Q: The target is a zinc-binding dehydrogenase from Nonomuraea.

Target sequence: MRRVTGASGGVGRFAVQLAARAGAHVIASVGGPERAERLQSLGAGEILAGTAKPAEPVFGVLDNVGGNLLAEAFGALEDGGIVLSIGWASCEPTIIDFEEERMKGVLKRLEPFTAAAPFGPDLAYLIHLLEKEELDPQIGWCGPWERVDEAIGALLGRRVPGKAVLDLILRGPTDSM

Starting binder sequence: GKEERFEEMLRGLRGVIFLMMVEALVEAMAEVEDPDDPEEVMERAMEIMRDYFNDPDSARAVYMSFDDDDS

Predicted starting complex, target first:
């Protein structure tokens, strides 16, 4: 059984789809150009490669890297906008010059973001979208399926039956390896 | 409005992050010496999760603009 990399490799891909589904014009920043077509097919209206930045201020940003990219994302916000710090791939501190940023707008927000209890409603919503095929997970889950029940139980503290969640999640991937 | 649409997106995103945590735990349980030791499993899972965000094949950041529609 091969290792599953679907959900883990897809946080940004899911984010593109969810943002597009919410009606946003989506701009996806990528490290390299070879994945641009995939992200465009998932709903990105524009791709930024390398150090390129959005041409116009934006309402929201989902940042998976941290560091300088997160600081630049904060600077890209329109007044009233928000950037969510989700991942920490760069492992670098973020430095923000608030004197400079105050000149651009004072209602901008930066918030750390992660999944938090209660997990049930958010998970049910995501499973609903996957069940209706309104999200493309991009790759199947092909890991050690027999242990997923234990993993869900550990995260949920036994508040939601892991088997029910697994049955919904696993319908997409097949044992067709 | 745009705030309501943003919050709907966040509900889905929280679900995705939760599934990523599940995947990391499953992978960690398969890799560690003692899968019944929750501290060892969680430590490995956090390392795996950090690596997930370093995926060159996915978006590093997702920027969103909405129409000025006040819905």
């Amino acid at each position: 059984m091969r290792r599953v990399t679907g959900a883990s490799g897809g946080v940004g891909r899911f984010a593109v789809q969810l943002a597009a589904r919410a009606g946003a014009h989506v701009i996806a920043s990528v490290g390299g150009p070879e994945r641009a077509e995939r992200l465009q097919s998932l709903g990105a209206g524009e791709i930024l490669a390398g150090t390129a930045k959005p041409a116009e201020p934006v309402f929201g940003v989902l940042d998976n890297v941290g560091g300088n990219l997160l600081a630049e994302a904060f600077g890209a916000l329109e007044d009233g906008g928000i950037v969510l710090s989700i991942g920490w791939a760069s492992c670098e501190p973020t430095i923000i010059d608030f004197e400079e940023e105050r000149m651009k707008g004072v209602l901008k927000r930066l918030e750390p973001f992660t999944a938090a209890a209660p997990f049930g409603p958010d998970l049910a919503y995501l499973i609903h979208l996957l069940e209706k095929e309104e999200l493309d997970p991009q790759i199947g889950w092909c890991g050690p399926w027999e242990r997923v029940d234990e993993a869900i139980g550990a995260l949920l503290g036994r508040r939601v039956p892991g088997k029910a969640v697994l049955d919904l999640i696993l319908r997409g991937p097949t044992d067709s390896m | 409005g745009k705030e309501e649409r943003f919050e709907e997106m966040l509900r889905g995103l929280r679900g995705v992050i939760f599934l990523m945590m599940v995947e990391a735990l499953v992978e960690a349980m398969a890799e560690v010496e003692d899968p019944d030791d929750p501290e060892e499993v969680m430590e490995r899972a956090m390392e795996i999760m950090r690596d997930y965000f370093n995926d060159p094949d996915s978006a590093r950041a997702v920027y969103m603009s909405f129409d000025d529609d006040d819905s």

All structures here, and every gain, loss or lack of change, are computational estimates rather than measurements. What does K2R+L13E+L25M+M29W do in the binder's first helix?

A: It is predicted to be neutral, so the starting binder remains the parent sequence. Binder Glu13 gives up the leucine's contacts with target Ala15 and Leu18, but keeps Leu62 and Phe113 and adds Ile86. Binder Arg2 preserves the salt bridge to target Glu78, while position 25 lets go of target Leu155.

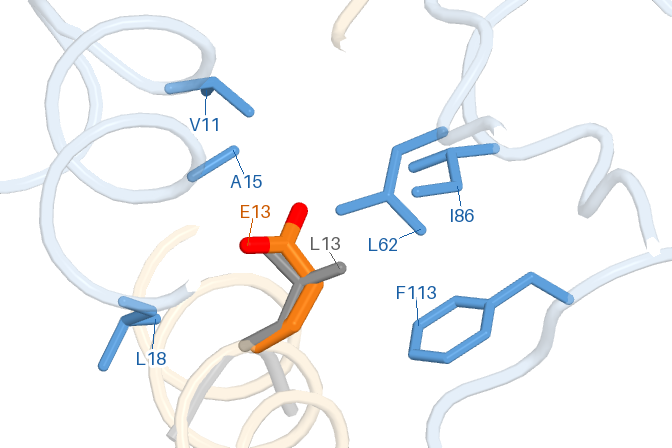
L13E is shown near target Ala15, Leu18, Leu62 and Phe113, with the old side chain gray, the new one orange and target residues blue. Throughout, dashed lines are the polar contacts of just the one model drawn; only those that persist from model to model count as bonds in the text.

Q: What about R5Y+R14D+E27D+F66Q, in the first helix and the loop after the binder's strand?

A: Predicted affinity falls sharply. Binder Asp14 loses the arginine's packing against target Asp122, which may repel another acid, and binder Gln66 loses the ring's contacts with target Gly23 and Ala24. A new salt bridge from binder Asp27 to target Arg3 apparently cannot compensate.

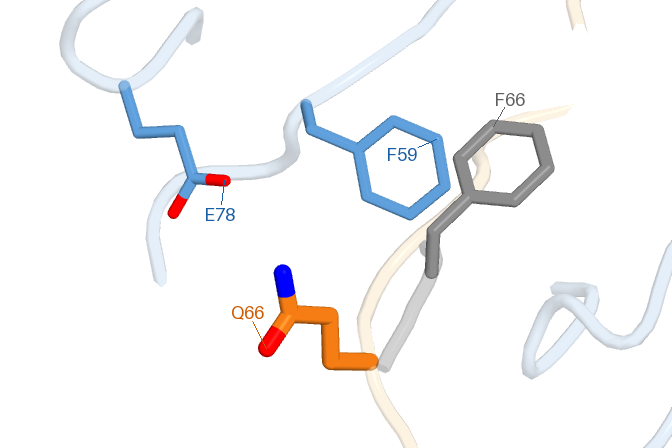
F66Q is shown near target Phe59 and Glu78, with the old binder laid onto the new pose.

Q: How does E8H+M21K+L25P+E31R fare, all in the first helix?

A: It is computed to be highly unfavorable. The binder cannot be placed reliably, so explanations are tentative. Replacing binder Glu8 removes the charge that pairs with target Arg21, and proline at 25, lacking a backbone hydrogen-bond donor, may disrupt the helix.

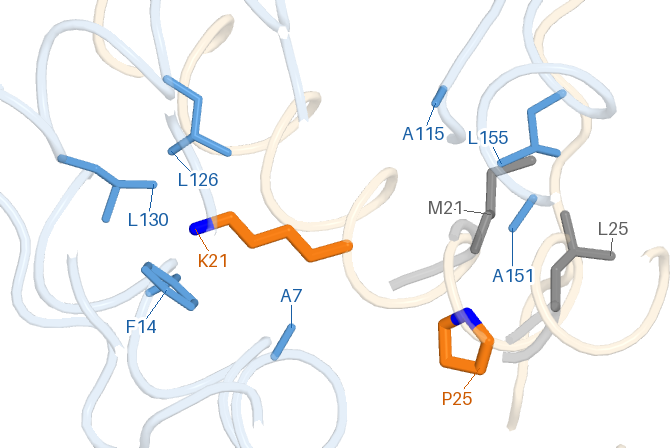
M21K and L25P appear near target Ala115 and Leu155, with the variant laid onto the earlier pose.

Q: And L13V+M29E+F53Y, spanning both helices?

A: Predicted affinity hardly moves. The smaller binder Val13 retains only target Ala15, while binder Glu29 gains a salt bridge to target Arg159. Binder Tyr53 keeps an aromatic ring against target Ile86, Gly87 and Trp88. Gains and losses may cancel.

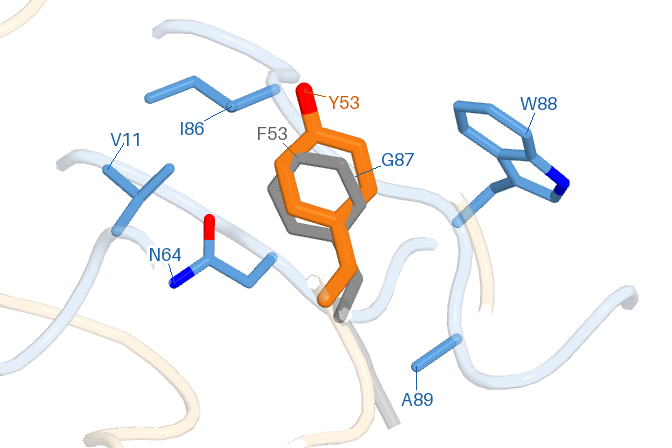
F53Y is shown with target Asn64, Ile86, Gly87 and Trp88.

Q: What happens with E8R+R11A+L13D in the first helix?

A: This candidate is far inferior by the score, and no trustworthy arrangement of the complex emerges. Binder Arg8 would face the like charge of target Arg21, Ala11 would offer target Tyr125 less surface, and Asp13 would enter a nonpolar patch. Since an earlier candidate tolerates glutamate at 13, charge there is not a sufficient explanation.

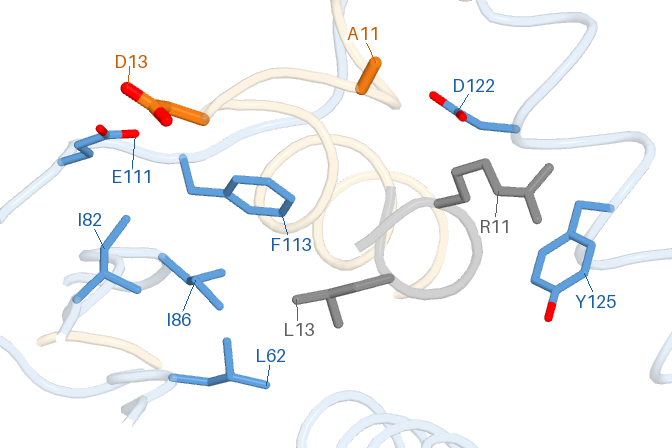
L13D and R11A appear near target Leu62, Phe113 and Tyr125, with the variant superimposed on the earlier pose.

Q: What of E23R+A30Y+D55H+S65R, covering the first helix, the strand and the loop before it?

A: The computed effect is neutral. Binder Arg23 forfeits the glutamate's hydrogen bonds to target Ser8 and lies against Trp141 instead. Binder Tyr30 reaches target Pro144 and Arg147, and binder Arg65 adds packing with target His25 and Val58, without net benefit.

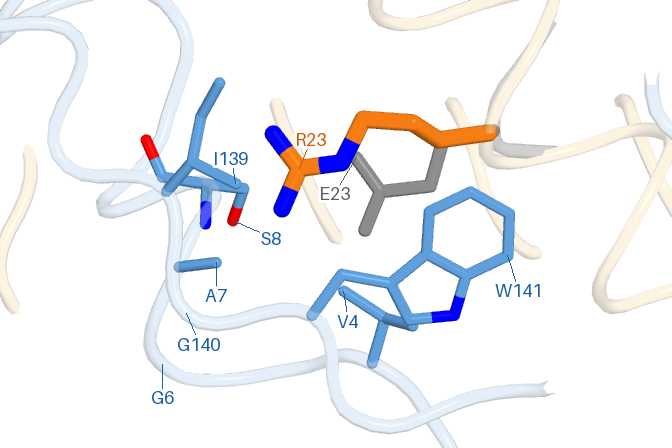
E23R is shown with target Val4, Ser8 and Trp141.

Q: How does R11L+G15L+F18M+V22I, in the first helix, compare?

A: It is about level with the parent sequence by the score. Binder Met18 holds target Phe119 and Leu123 but not Leu155 or Leu156, and binder Leu11 loses target Tyr125. Those contacts may be dispensable, or offset by gains such as binder Met20 meeting target Phe14.

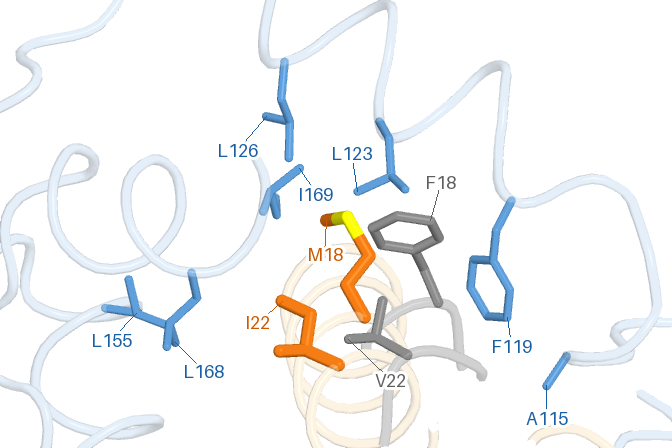
F18M and V22I are shown with target Phe119, Leu123, Leu155 and Ile169.

Q: What does M9V+F53L+Y63L do, with a substitution in each helix and the strand?

A: It is predicted to be neutral. Binder Val9 loses target Leu62, and binder Leu53 only grazes the ring's former site. Binder Leu63 keeps the backbone hydrogen bond to target Ile27 and the packing with Ile27, Pro54, Val58 and Val61, suggesting that this nonpolar patch does not require an aromatic ring.

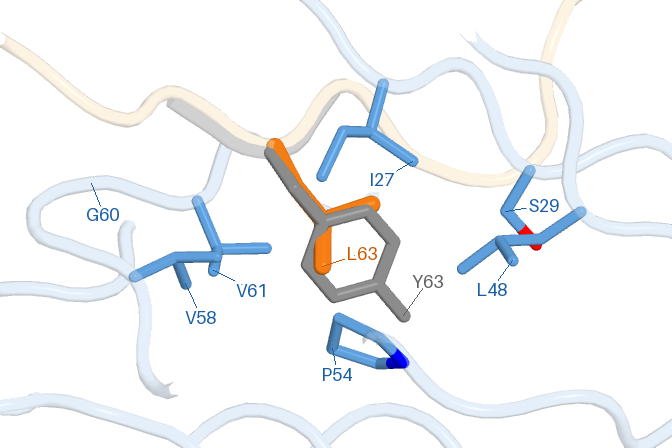
Y63L is shown among target Ile27, Pro54, Val58 and Val61.

Q: And L13F+M29F+D55T, in the first helix and the loop before the strand?

A: Predicted affinity is essentially unchanged, leaving the starting binder as the parent sequence. Binder Phe13 exchanges target Leu18 for Val11 and Ile86, while binder Phe18 and Val22 lose target Leu155. Neither of the other new side chains finds a lasting partner.

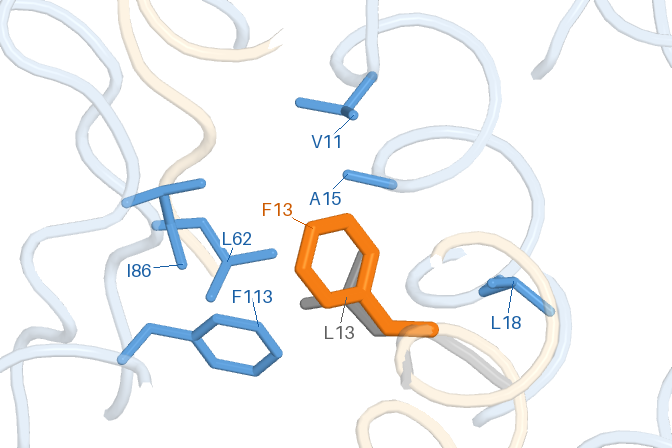
L13F is shown with target Val11, Leu18, Ile86 and Phe113.

Q: What about L13F+F18K+Y52W, across the two helices?

A: Predicted affinity rises, and this candidate becomes the parent sequence. Binder Lys18 still lies along target Phe119 and Leu123, while its amine adds what phenylalanine cannot: a salt bridge to target Asp122 and hydrogen bonds to the backbone of Ala116 and Pro118. Binder Trp52 trades target Ser8 for Arg3, Gly6 and Ala7. Binder Phe13 repeats its contacts from the previous, neutral candidate, which hints that the other substitutions matter, though neither is isolated.

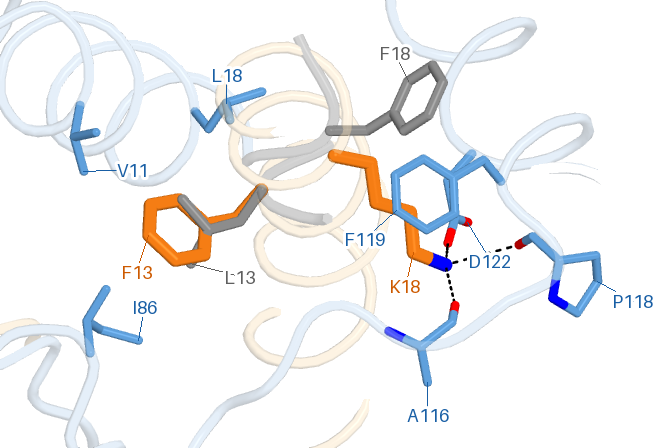
F18K and L13F are shown with target Val11, Ile86, Ala116, Pro118 and Asp122.

Q: How does F13I+P38R+Y63H+S65V fare, in both helices and the strand?

A: It is inferior to the new parent sequence by the score. Binder Ile13 regains target Leu18 but loses Val11 and Ile86. Binder His63 adds a hydrogen bond to target Ser29, yet its polar ring may suit the nonpolar surroundings less well. Binder Val65 touches target Val58, and binder Arg38 has no consistent contact.

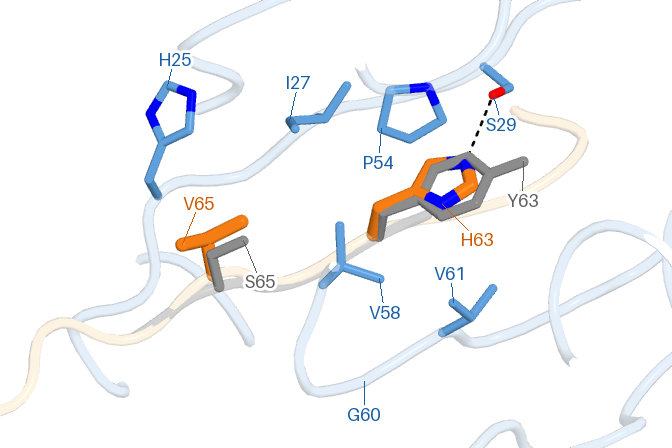
Y63H and S65V are shown with target His25, Ile27, Ser29 and Val58.

Q: What follows from G15Y+A61Q+V62W, in the first helix and strand?

A: The combination is predicted to be strongly deleterious. Binder Gln61 adds a hydrogen bond to target Asp63, and binder Trp62 leaves target Val16 for neighbors including Gly12, Ala15 and Leu62. However, the binder shifts, and its first helix loses contacts with target Leu84, Asp122 and Leu126. Extra bulk on the strand may be accommodated at the helix's expense.

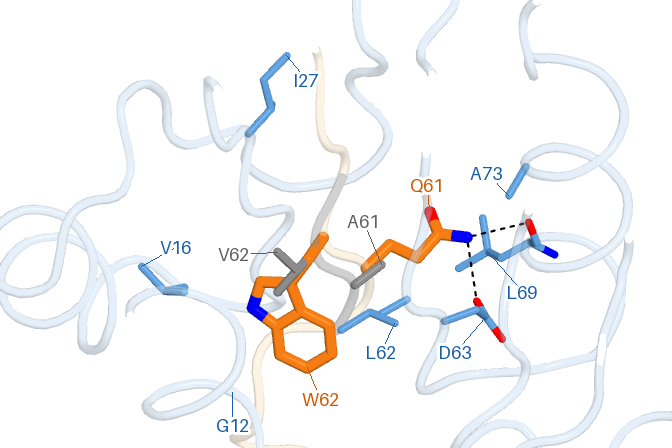
V62W and A61Q are shown with target Gly12, Val16, Leu62 and Asp63.

Q: And F6V+L10M+V16M+W52Q in the helices?

A: Predicted affinity falls steeply. Binder Val6 keeps target Phe59 but loses Gly60, Ile82 and Leu84, and binder Gln52 merely brushes target Ala7. Binder Met16 swaps target Leu126 for Val11. Removing the broad aromatic surfaces is a plausible cause, though the effects cannot be separated.

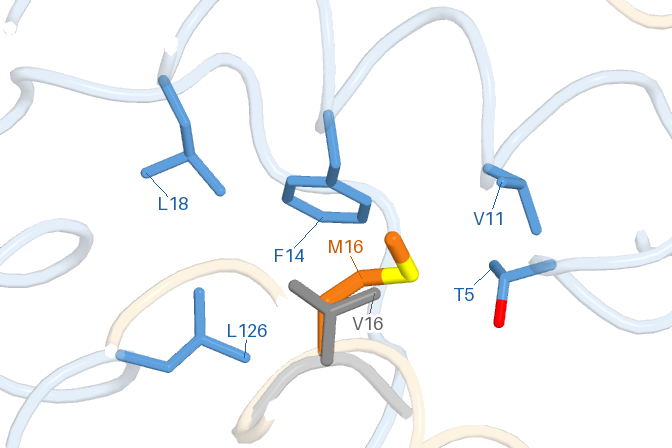
V16M is shown with target Val11, Phe14 and Leu126.

Q: What does G15D+I17H+M20I+Y63M do in the first helix and strand?

A: It is computed to be very unfavorable. Binder Asp15 sits near the like charge of target Asp122, binder positions 17 and 20 loosen their hold on target Val11, and the whole binder shifts. Its Met63 preserves the tyrosine's contacts, so the helix substitutions seem the likelier cause.

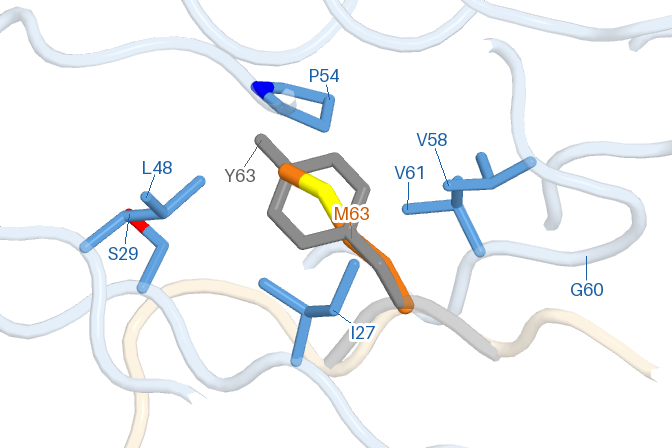
Y63M is shown among target Ile27, Pro54, Val58 and Val61.

Q: How about W52Y+V62W+S65Y, in the second helix and strand?

A: The score marks this candidate as inferior. Binder Tyr52 gives up target Arg3, Gly6 and Ala7 for Ser8 and a backbone hydrogen bond to Val11. Binder Trp62 and Tyr65 gain packing, but binder Phe6 loses target Leu84. That loss accompanies both candidates with tryptophan at 62, suggesting it may be too bulky there.

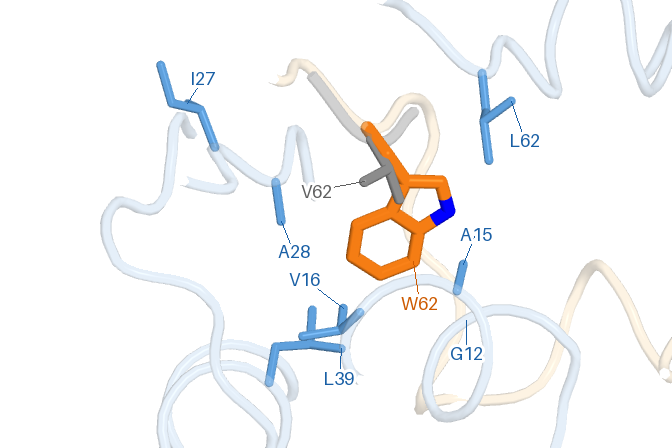
V62W is shown with target Ala15, Val16, Ala28 and Leu39.

Q: What is the effect of K18L+R60N+Y63L, in the first helix and strand?

A: It is predicted to be deleterious. Binder Leu18 retains only target Phe119, losing the lysine's salt bridge and hydrogen bonds. Binder Asn60 keeps its backbone pairing but no longer reaches target Gly50. Binder Leu63 maintains the existing contacts, so the missing polar interactions probably matter more.

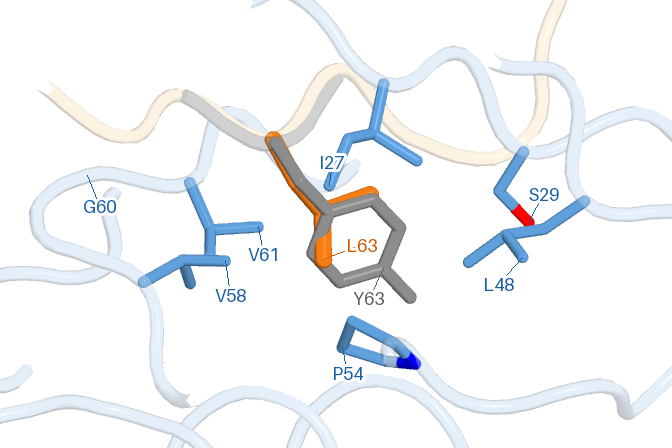
Y63L is shown beside target Ile27, Pro54, Val58 and Val61.

Q: And M29A+N54A+Y63L+S65R, across both helices and the strand?

A: This candidate is superior by the score and becomes the parent sequence. Binder Arg65 keeps the serine's backbone pairing with target His25, adds another hydrogen bond to it, and rests against His25, Pro57 and Val58. Binder Leu63 holds the same patch, both alanines make only glancing contact, and binder Pro38 and Met42 gain target Leu168. Y63L and S65R also occur in candidates that bring no gain, so the credit belongs to the combination.

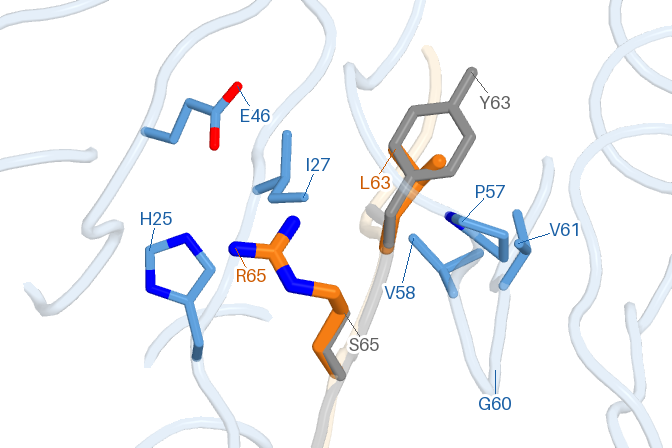
Y63L and S65R are shown with target His25, Ile27, Pro57 and Val58.

Q: Which design is best overall?

A: The one carrying L13F+F18K+M29A+Y52W+N54A+Y63L+S65R, which is far superior to the start by the score and has a confidently predicted interface.

Final sequence: GKEERFEEMLRGFRGVIKLMMVEALVEAAAEVEDPDDPEEVMERAMEIMRDWFADPDSARAVLMRFDDDDS

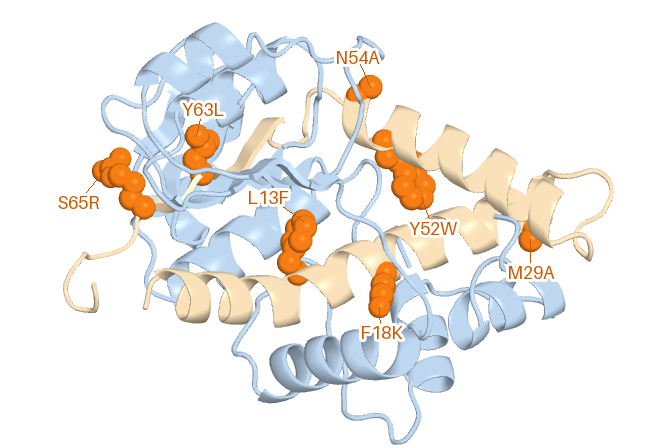
The whole final complex is shown with the target pale blue, the binder pale orange and side chains that differ from the start as orange spheres.

Q: What does this target want from a binder?

A: On the first helix, the predictions favor large nonpolar side chains: binder Phe6 against target Phe59, Ile82 and Leu84, and binder Phe13, at a more tolerant position, against target Leu62, Ile86 and Phe113. At binder position 18 they favor lysine, which can both pack and pair with target Asp122. On the second helix they favor binder Trp52 beside target Arg3, Gly6 and Ala7.

The binder's strand, positions 60 to 65, pairs with the target's backbone. There the favored design has arginine at 60 and 65, compact valine at 62 and a hydrophobic residue at 63.

The predictions argue against shrinking binder positions 6 and 52, acids at 14 or 15 near target Asp122, replacing binder Glu8 opposite target Arg21, proline within the first helix, and tryptophan at 62. Each preference is inferred from substitutions made in groups.